User: A phenylalanine lies on a helix at the binding site of my target, a Streptomyces OmpR/PhoB-type domain-containing protein.

Target: MRYAILGITQAEDDQGTVIPVGGPHVRALLTALALRPGRVTAPETSIDEVWSDAPPQDAPAALQALVGRLRRTVGRDAIVSAPGGYRLTATEDDVDLFVFERLVREGTTALDRGDPATPATPPPPATPPPPQHPNPQTAPATSAPASHPS

Starting minibinder: MRRRRRGDPGPNRAELREILRIFQRLLSLFRERLPAYARGGEDGSPHYRRAFRLYQIAQYQVERLERILRRA

Folding the sequences together gives this model.
């Protein structure tokens, strides 16, 4: 199982078939676990990364429900309950962000050996220029006007 | 005229072209994926900032490689 967390979070099976992860909170949970592949993520960390400043009334119960939904999507063995929280069964090579980070680092290092006078990487801007993409929807489904979990 | 050179001689032109292809592929993937961050409202998140930095580095290296390969 591979995980794409660059862009809209999704999984991919061993045959390369995309497995959509339904619901923005379930995708946020998968992203939180995939940022720490093979490591236990504390429930408080998962709650903070899924809901930020707007946790539900019973956040631990809501998290447990999200874990159940995620297991149904990516497989029961993909998400392990452990002392101190939950762990995604993965390595960095299973997560697109970390694969790309490694390829950029390795390519930059090889190039710098051949051109040491040029700066290795550009200095970071004071703030990253935002992609100039409008919010995709003001009310995409409008099926639940008061609903905000998506 | 003998000049002492320091360090690894670095990649040859064929290796530089291969590195360029890798970065061009990464740019293509980042360009495809980054607009979806904005659609999801995640453009301020830590992993978005990390991905955007990788995109900036890849752009820089492509421009650098294109200049190097044009000179010969």
């Amino acid at each position: 199982m591979r995980y794409a967390i660059l862009g809209i979070t999704q999984a991919e099976d061993d045959q390369g078939t995309v497995i959509p992860v339904g619901g923005p909170h379930v995708r946020a949970l998968l992203t939180a676990l995939a940022l720490r592949p093979g490591r236990v993520t504390a429930p408080e960390t998962s709650i903070d990364e899924v809901w930020s400043d707007a946790p539900p009334q019973d956040a631990p119960a809501a998290l447990q429900a999200l874990v159940g939904r995620l297991r149904r999507t990516v497989g029961r063995d993909a998400i392990v309950s452990a002392p101190g929280g939950y762990r995604l069964t993965a390595t960095e090579d299973d997560v697109d962000l970390f694969v790309f980070e490694r390829l950029v680092r390795e390519g930059t290092t090889a190039l710098d050996r051949g051109d040491p006078a040029t700066p290795a990487t550009p200095p970071p801007p004071a703030t990253p220029p935002p992609p100039q993409h409008p919010n995709p929807q003001t009310a995409p489904a409008t099926s639940a006007p008061a609903s905000h979990p998506s | 005229m003998r000049r002492r050179r320091r360090g690894d001689p670095g990649p040859n032109r064929a290796e530089l072209r291969e590195i360029l292809r890798i970065f061009q592929r990464l740019l293509s993937l980042f360009r495809e994926r980054l607009p979806a961050y904005a659609r999801g409202g995640e453009d301020g998140s830590p992993h978005y900032r990390r991905a955007f930095r990788l995109y900036q580095i890849a752009q820089y290296q492509v421009e650098r490689l294109e200049r190097i390969l044009r000179r010969a």

How does the binder sit there?

Reply: Its first helix covers the target's Phe100, while its second reaches Glu101, Val104, Leu111 and a proline-rich tail. Every structure here is modelled, and every verdict on binding is a prediction from those models, not a measurement.

User: What does p.Arg53Tyr do in the binder's second helix?

Reply: With tyrosine, the modelled interaction gets weaker. Arginine hydrogen-bonds to the backbone of target Pro122 and rests on Pro124. Tyrosine meets Pro128 and Thr142 instead, suggesting that its ring fits the tail differently. The starting sequence remains the working design.

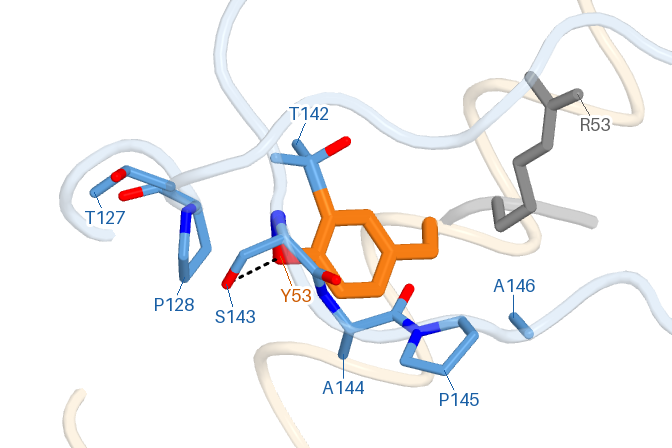
Binder p.Arg53Tyr near target Pro128 and Thr142, with the old side chain gray, the new one orange and target residues blue. In every panel, a dashed line is a polar contact in that particular model; some don't hold up in repeat predictions, and the text doesn't count them.

User: And p.Phe23Tyr/p.Arg50Ile, one in each helix?

Reply: The pair is predicted to be strongly deleterious. Phe23 originally covers target Val104 and Gly107, and Arg50 forms a salt bridge with Glu101. Burying a hydroxyl or losing that charge could hurt, but no reliable pose emerges.

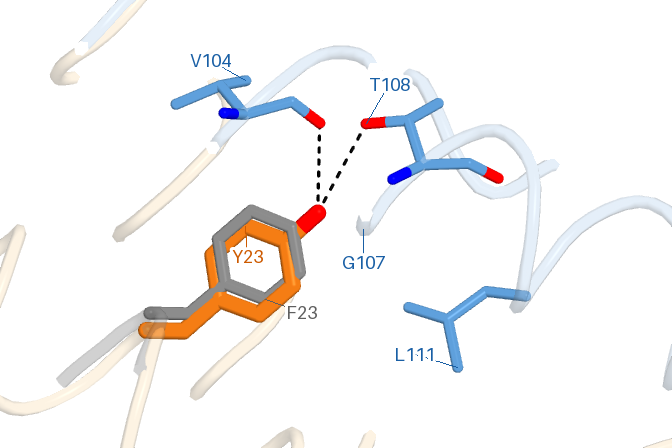
Binder p.Phe23Tyr with target Val104 and Gly107.

User: What about p.Gln56Glu/p.Ile57Phe/p.Arg64Lys, along the second helix?

Reply: It is far inferior by the score. The original residues contact target Pro125, Val104 and the Asp112/Asp115 pair, respectively. The variant cannot be placed with confidence, and no single replacement can be blamed.

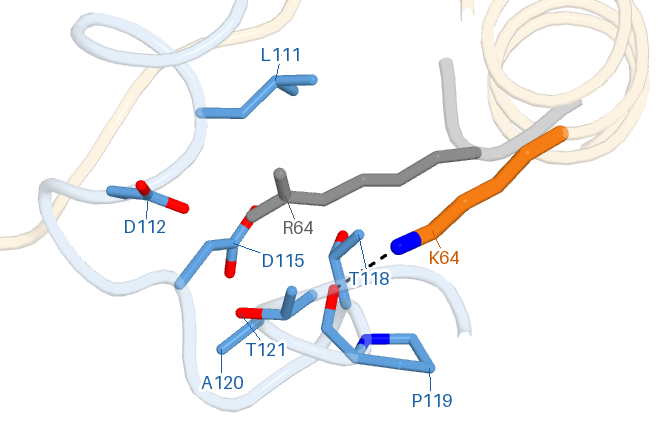
Binder p.Arg64Lys with target Leu111, Asp112 and Asp115.

User: How does p.Leu54Asn fare in that helix?

Reply: It is predicted to be deleterious. Leucine lies against target Glu101 and Val104, whereas asparagine keeps only Glu101. A shorter, polar side chain probably covers this greasy patch poorly.

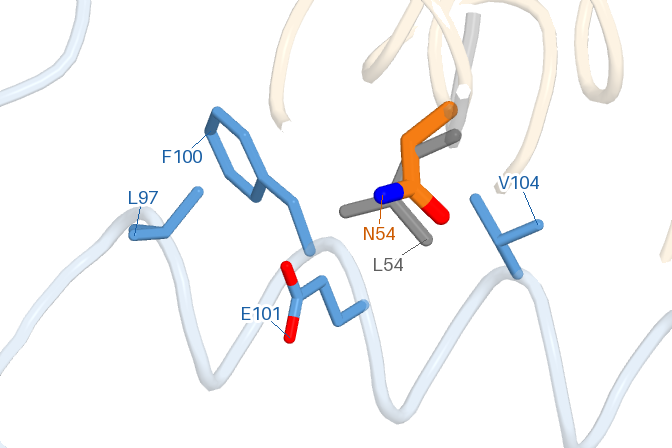
Binder p.Leu54Asn with target Glu101 and Val104.

User: And p.Gly40Leu, in the first helix?

Reply: The modelled interaction gets stronger, making this the working design. Glycine has no stable partner, and leucine only grazes target Ile8 and Arg27. The pose moves and binder Arg33 gains a salt bridge with Asp96, so the benefit may be indirect.

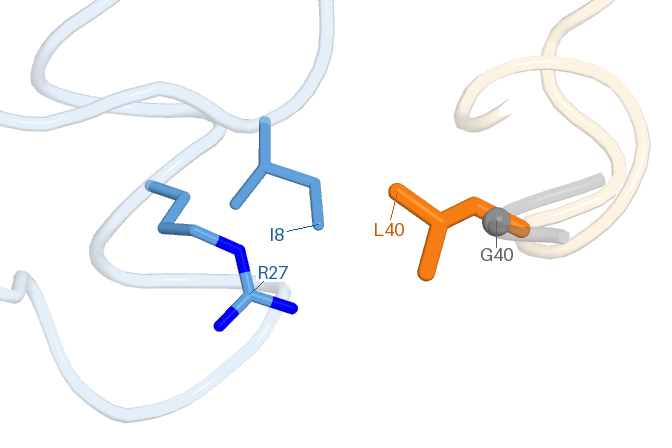
Binder p.Gly40Leu near target Ile8 and Arg27, with the old binder laid onto the new pose.

User: What does p.Leu54Met/p.Ile57Lys do in the second helix?

Reply: This round is inferior by the score. Methionine trades target Val104 for Leu97 and Phe100, still touching Glu101. Lysine keeps Val104 but loses isoleucine's contact with Pro122. Branched hydrophobic residues may fit better, though the effects are inseparable.

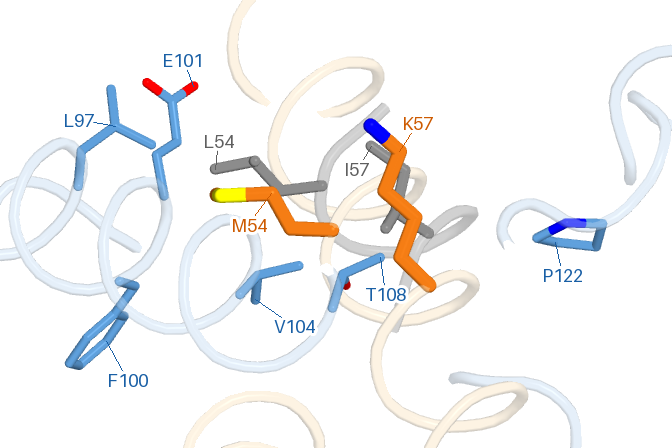
Binder p.Leu54Met/p.Ile57Lys with target Phe100, Val104 and Pro122.

User: What about p.Asp8Asn/p.Pro11Phe, in the leading loop?

Reply: The modelled interaction gets much weaker. Neutral asparagine gives up aspartate's salt bridge with target Arg113 and just brushes Gly114. Phenylalanine loses proline's contact with Ala110. Binder Arg33 also parts from Asp96, so lost charge pairing may contribute.

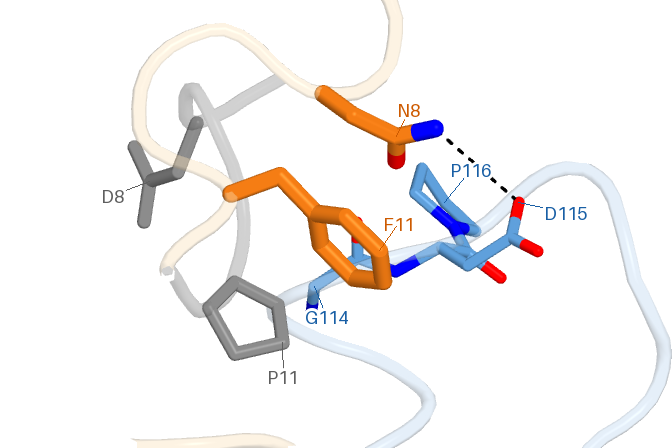
Binder p.Asp8Asn/p.Pro11Phe near target Gly114 and Asp115, with the old binder laid onto the new pose.

User: And p.Arg5Met/p.Ile22Lys, in that loop and the first helix?

Reply: The two together are predicted to be deleterious. Arg5 only skims target Pro116, while Ile22 rests on Leu103, and neither replacement holds a contact. Lysine plausibly suits the nonpolar Leu103 poorly, and binder Leu54 also slips off Val104.

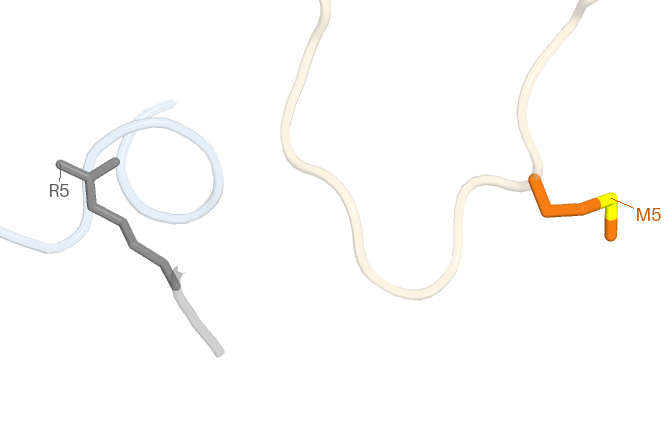
Binder p.Arg5Met, with the old binder laid onto the new pose and no target residue close enough to draw.

User: How about p.Arg25Ala/p.Arg50Lys, one in each helix?

Reply: The pair is superior by the score and becomes the working design. Position 25 has no lasting target contact either way, and lysine preserves arginine's contacts with target Leu97 and Glu101. The pose shifts, but the contacts don't clearly explain the gain.

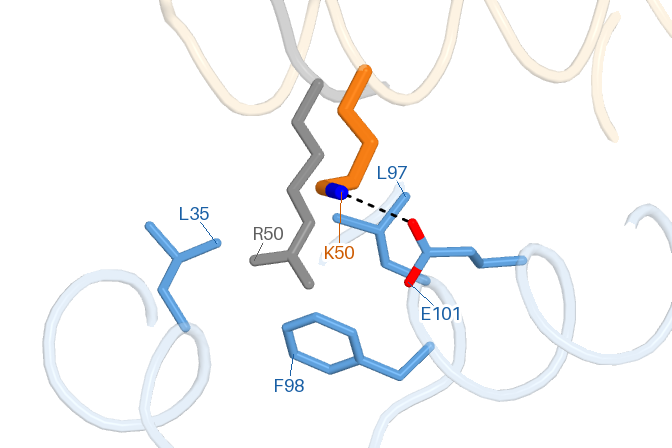
Binder p.Arg50Lys with target Leu97 and Glu101.

User: What follows from p.Pro35Arg, in the first helix?

Reply: It is predicted to be strongly deleterious. Proline touches target His133, while arginine finds no steady partner, and binder Arg33 loses Asp96. Proline may shape the helix in a way that positions its neighbours.

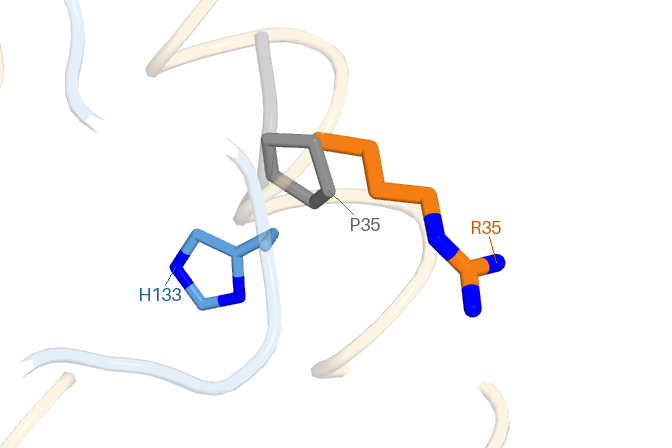
Binder p.Pro35Arg near target His133, with the old binder laid onto the new pose.

User: And p.Pro11Leu/p.Tyr37Met/p.Lys50Arg, across the loop and both helices?

Reply: The modelled interaction gets stronger, and all three enter the working design. Position 11 moves from target Ala110 to Leu111. Methionine stays on Leu6 and Gly7 without tyrosine's backbone hydrogen bonds, and the restored arginine keeps the Glu101 bridge. Binder Ala51 gains Leu6 and Leu54 gains Phe100, so better nonpolar packing may explain the joint result.

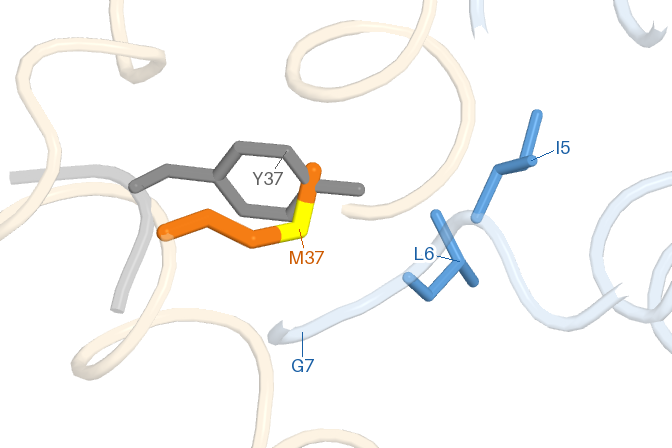
Binder p.Tyr37Met with target Ile5, Leu6 and Gly7.

User: What about p.Leu29Tyr/p.Gln61Asn, one in each helix?

Reply: It is predicted to be neutral, so the working design stands. Tyrosine keeps target Phe100, adds Leu6 and hydrogen-bonds to Asp96, perhaps offsetting binder Arg33's lost bridge there. Asparagine retains glutamine's contacts with Leu111 and the Ala120 backbone.

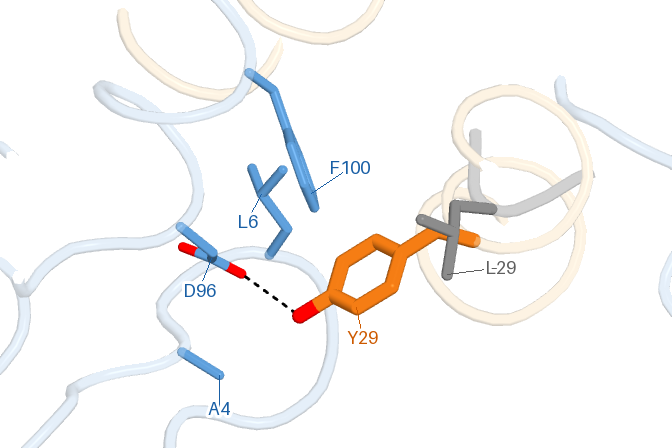
Binder p.Leu29Tyr with target Leu6, Asp96 and Phe100.

User: And p.Phe52Leu, in the second helix?

Reply: The score is about level. Phenylalanine spans target Pro129 to Pro131, whereas leucine reaches only Pro131, suggesting that the broader contact adds little.

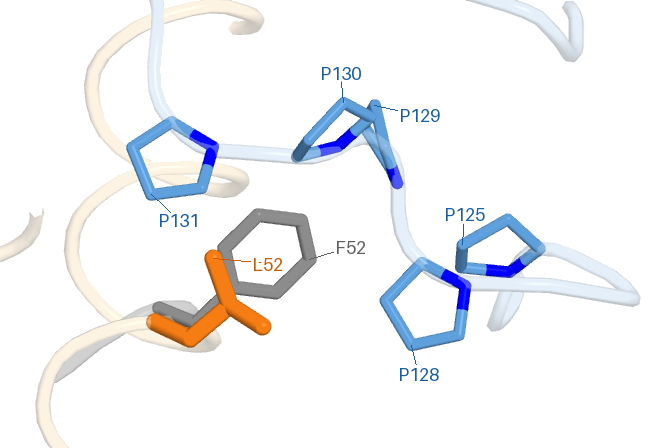
Binder p.Phe52Leu with target Pro129, Pro130 and Pro131.

User: How does p.Ile19His/p.Leu29Tyr/p.Ala36Ile fare in the first helix?

Reply: The modelled interaction is essentially unchanged. Histidine keeps isoleucine's contact with target Leu111, and Ile36 reaches Gly7 and Ile8, which alanine does not. Tyr29 again bonds to Asp96 as binder Arg33 lets go, so gains and losses may cancel.

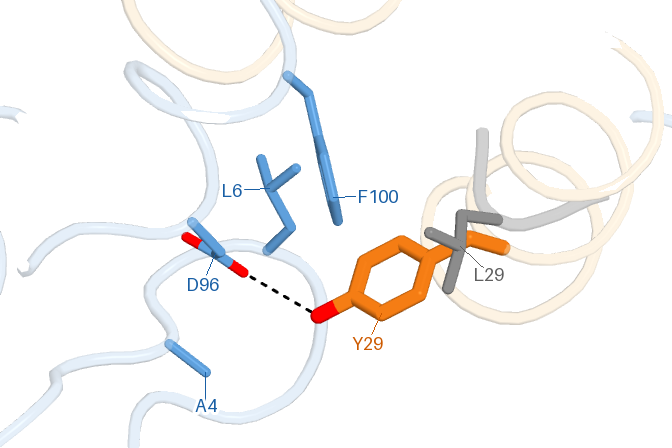
Binder p.Leu29Tyr with target Leu6, Asp96 and Phe100.

User: What does p.Arg64Lys do alone?

Reply: It is predicted to be neutral. Lysine keeps target Thr118 but loses the Asp112 bridge and the backbone bonds to Leu111 and Asp115. That network appears dispensable here, hinting that the earlier triple replacement suffers from its other members.

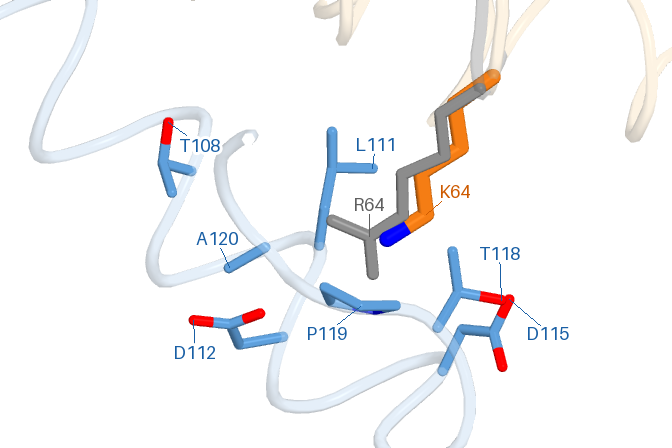
Binder p.Arg64Lys with target Asp112, Asp115 and Thr118.

User: And p.Ile19Val/p.Arg53His, one in each helix?

Reply: The pair is roughly even by the score. Valine still touches target Leu111, while histidine drops arginine's contacts with Pro122 and Pro124. Losing those contacts therefore probably doesn't fully explain the earlier tyrosine result.

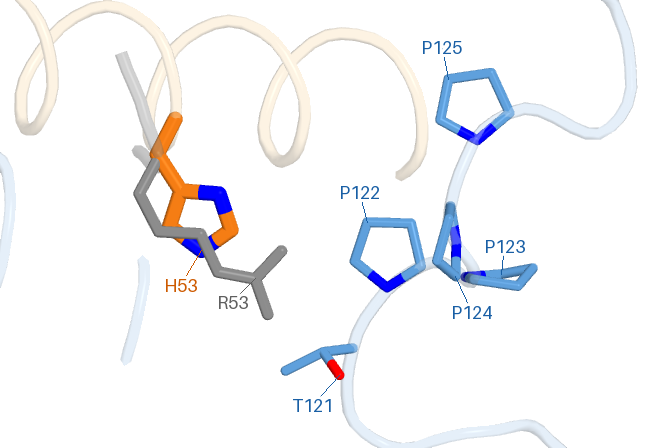
Binder p.Arg53His with target Pro122 and Pro124.

User: Which design is best overall, and what does this target want?

Reply: The design carrying p.Pro11Leu/p.Arg25Ala/p.Tyr37Met/p.Gly40Leu is far superior to the start by the score, with a confidently predicted interface.

Final design: MRRRRRGDPGLNRAELREILRIFQALLSLFRERLPAMARLGEDGSPHYRRAFRLYQIAQYQVERLERILRRA

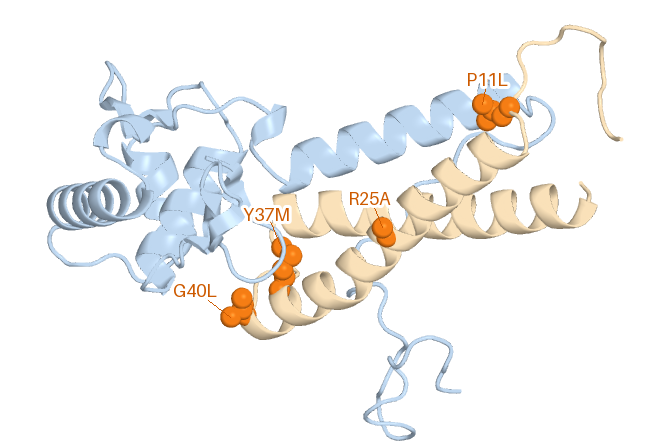
The final complex, with the target pale blue, the binder pale orange and side chains that differ from the start as orange spheres.

The predictions favor hydrophobic cover of target Phe100, Leu103 and Val104, supplied by binder Phe23, Leu26, Leu29, Phe30, Leu54 and Ile57. Nonpolar residues at binder positions 11 and 65 meet target Leu111, and Met37 lies on Leu6 and Gly7. Around this patch, the predictions favor arginine or lysine at binder position 50 for target Glu101, and a partner for Asp96, either Arg33 or Tyr29. Binder positions 19, 52, 61 and 64 tolerate the alternatives tried on the later working design.

The predictions disfavor asparagine at binder position 54, tyrosine at 53 and arginine in place of Pro35. Lysine at 22 or 57, tyrosine at 23, isoleucine at 50 and loss of Asp8 are also suspect, though each appears only alongside other replacements.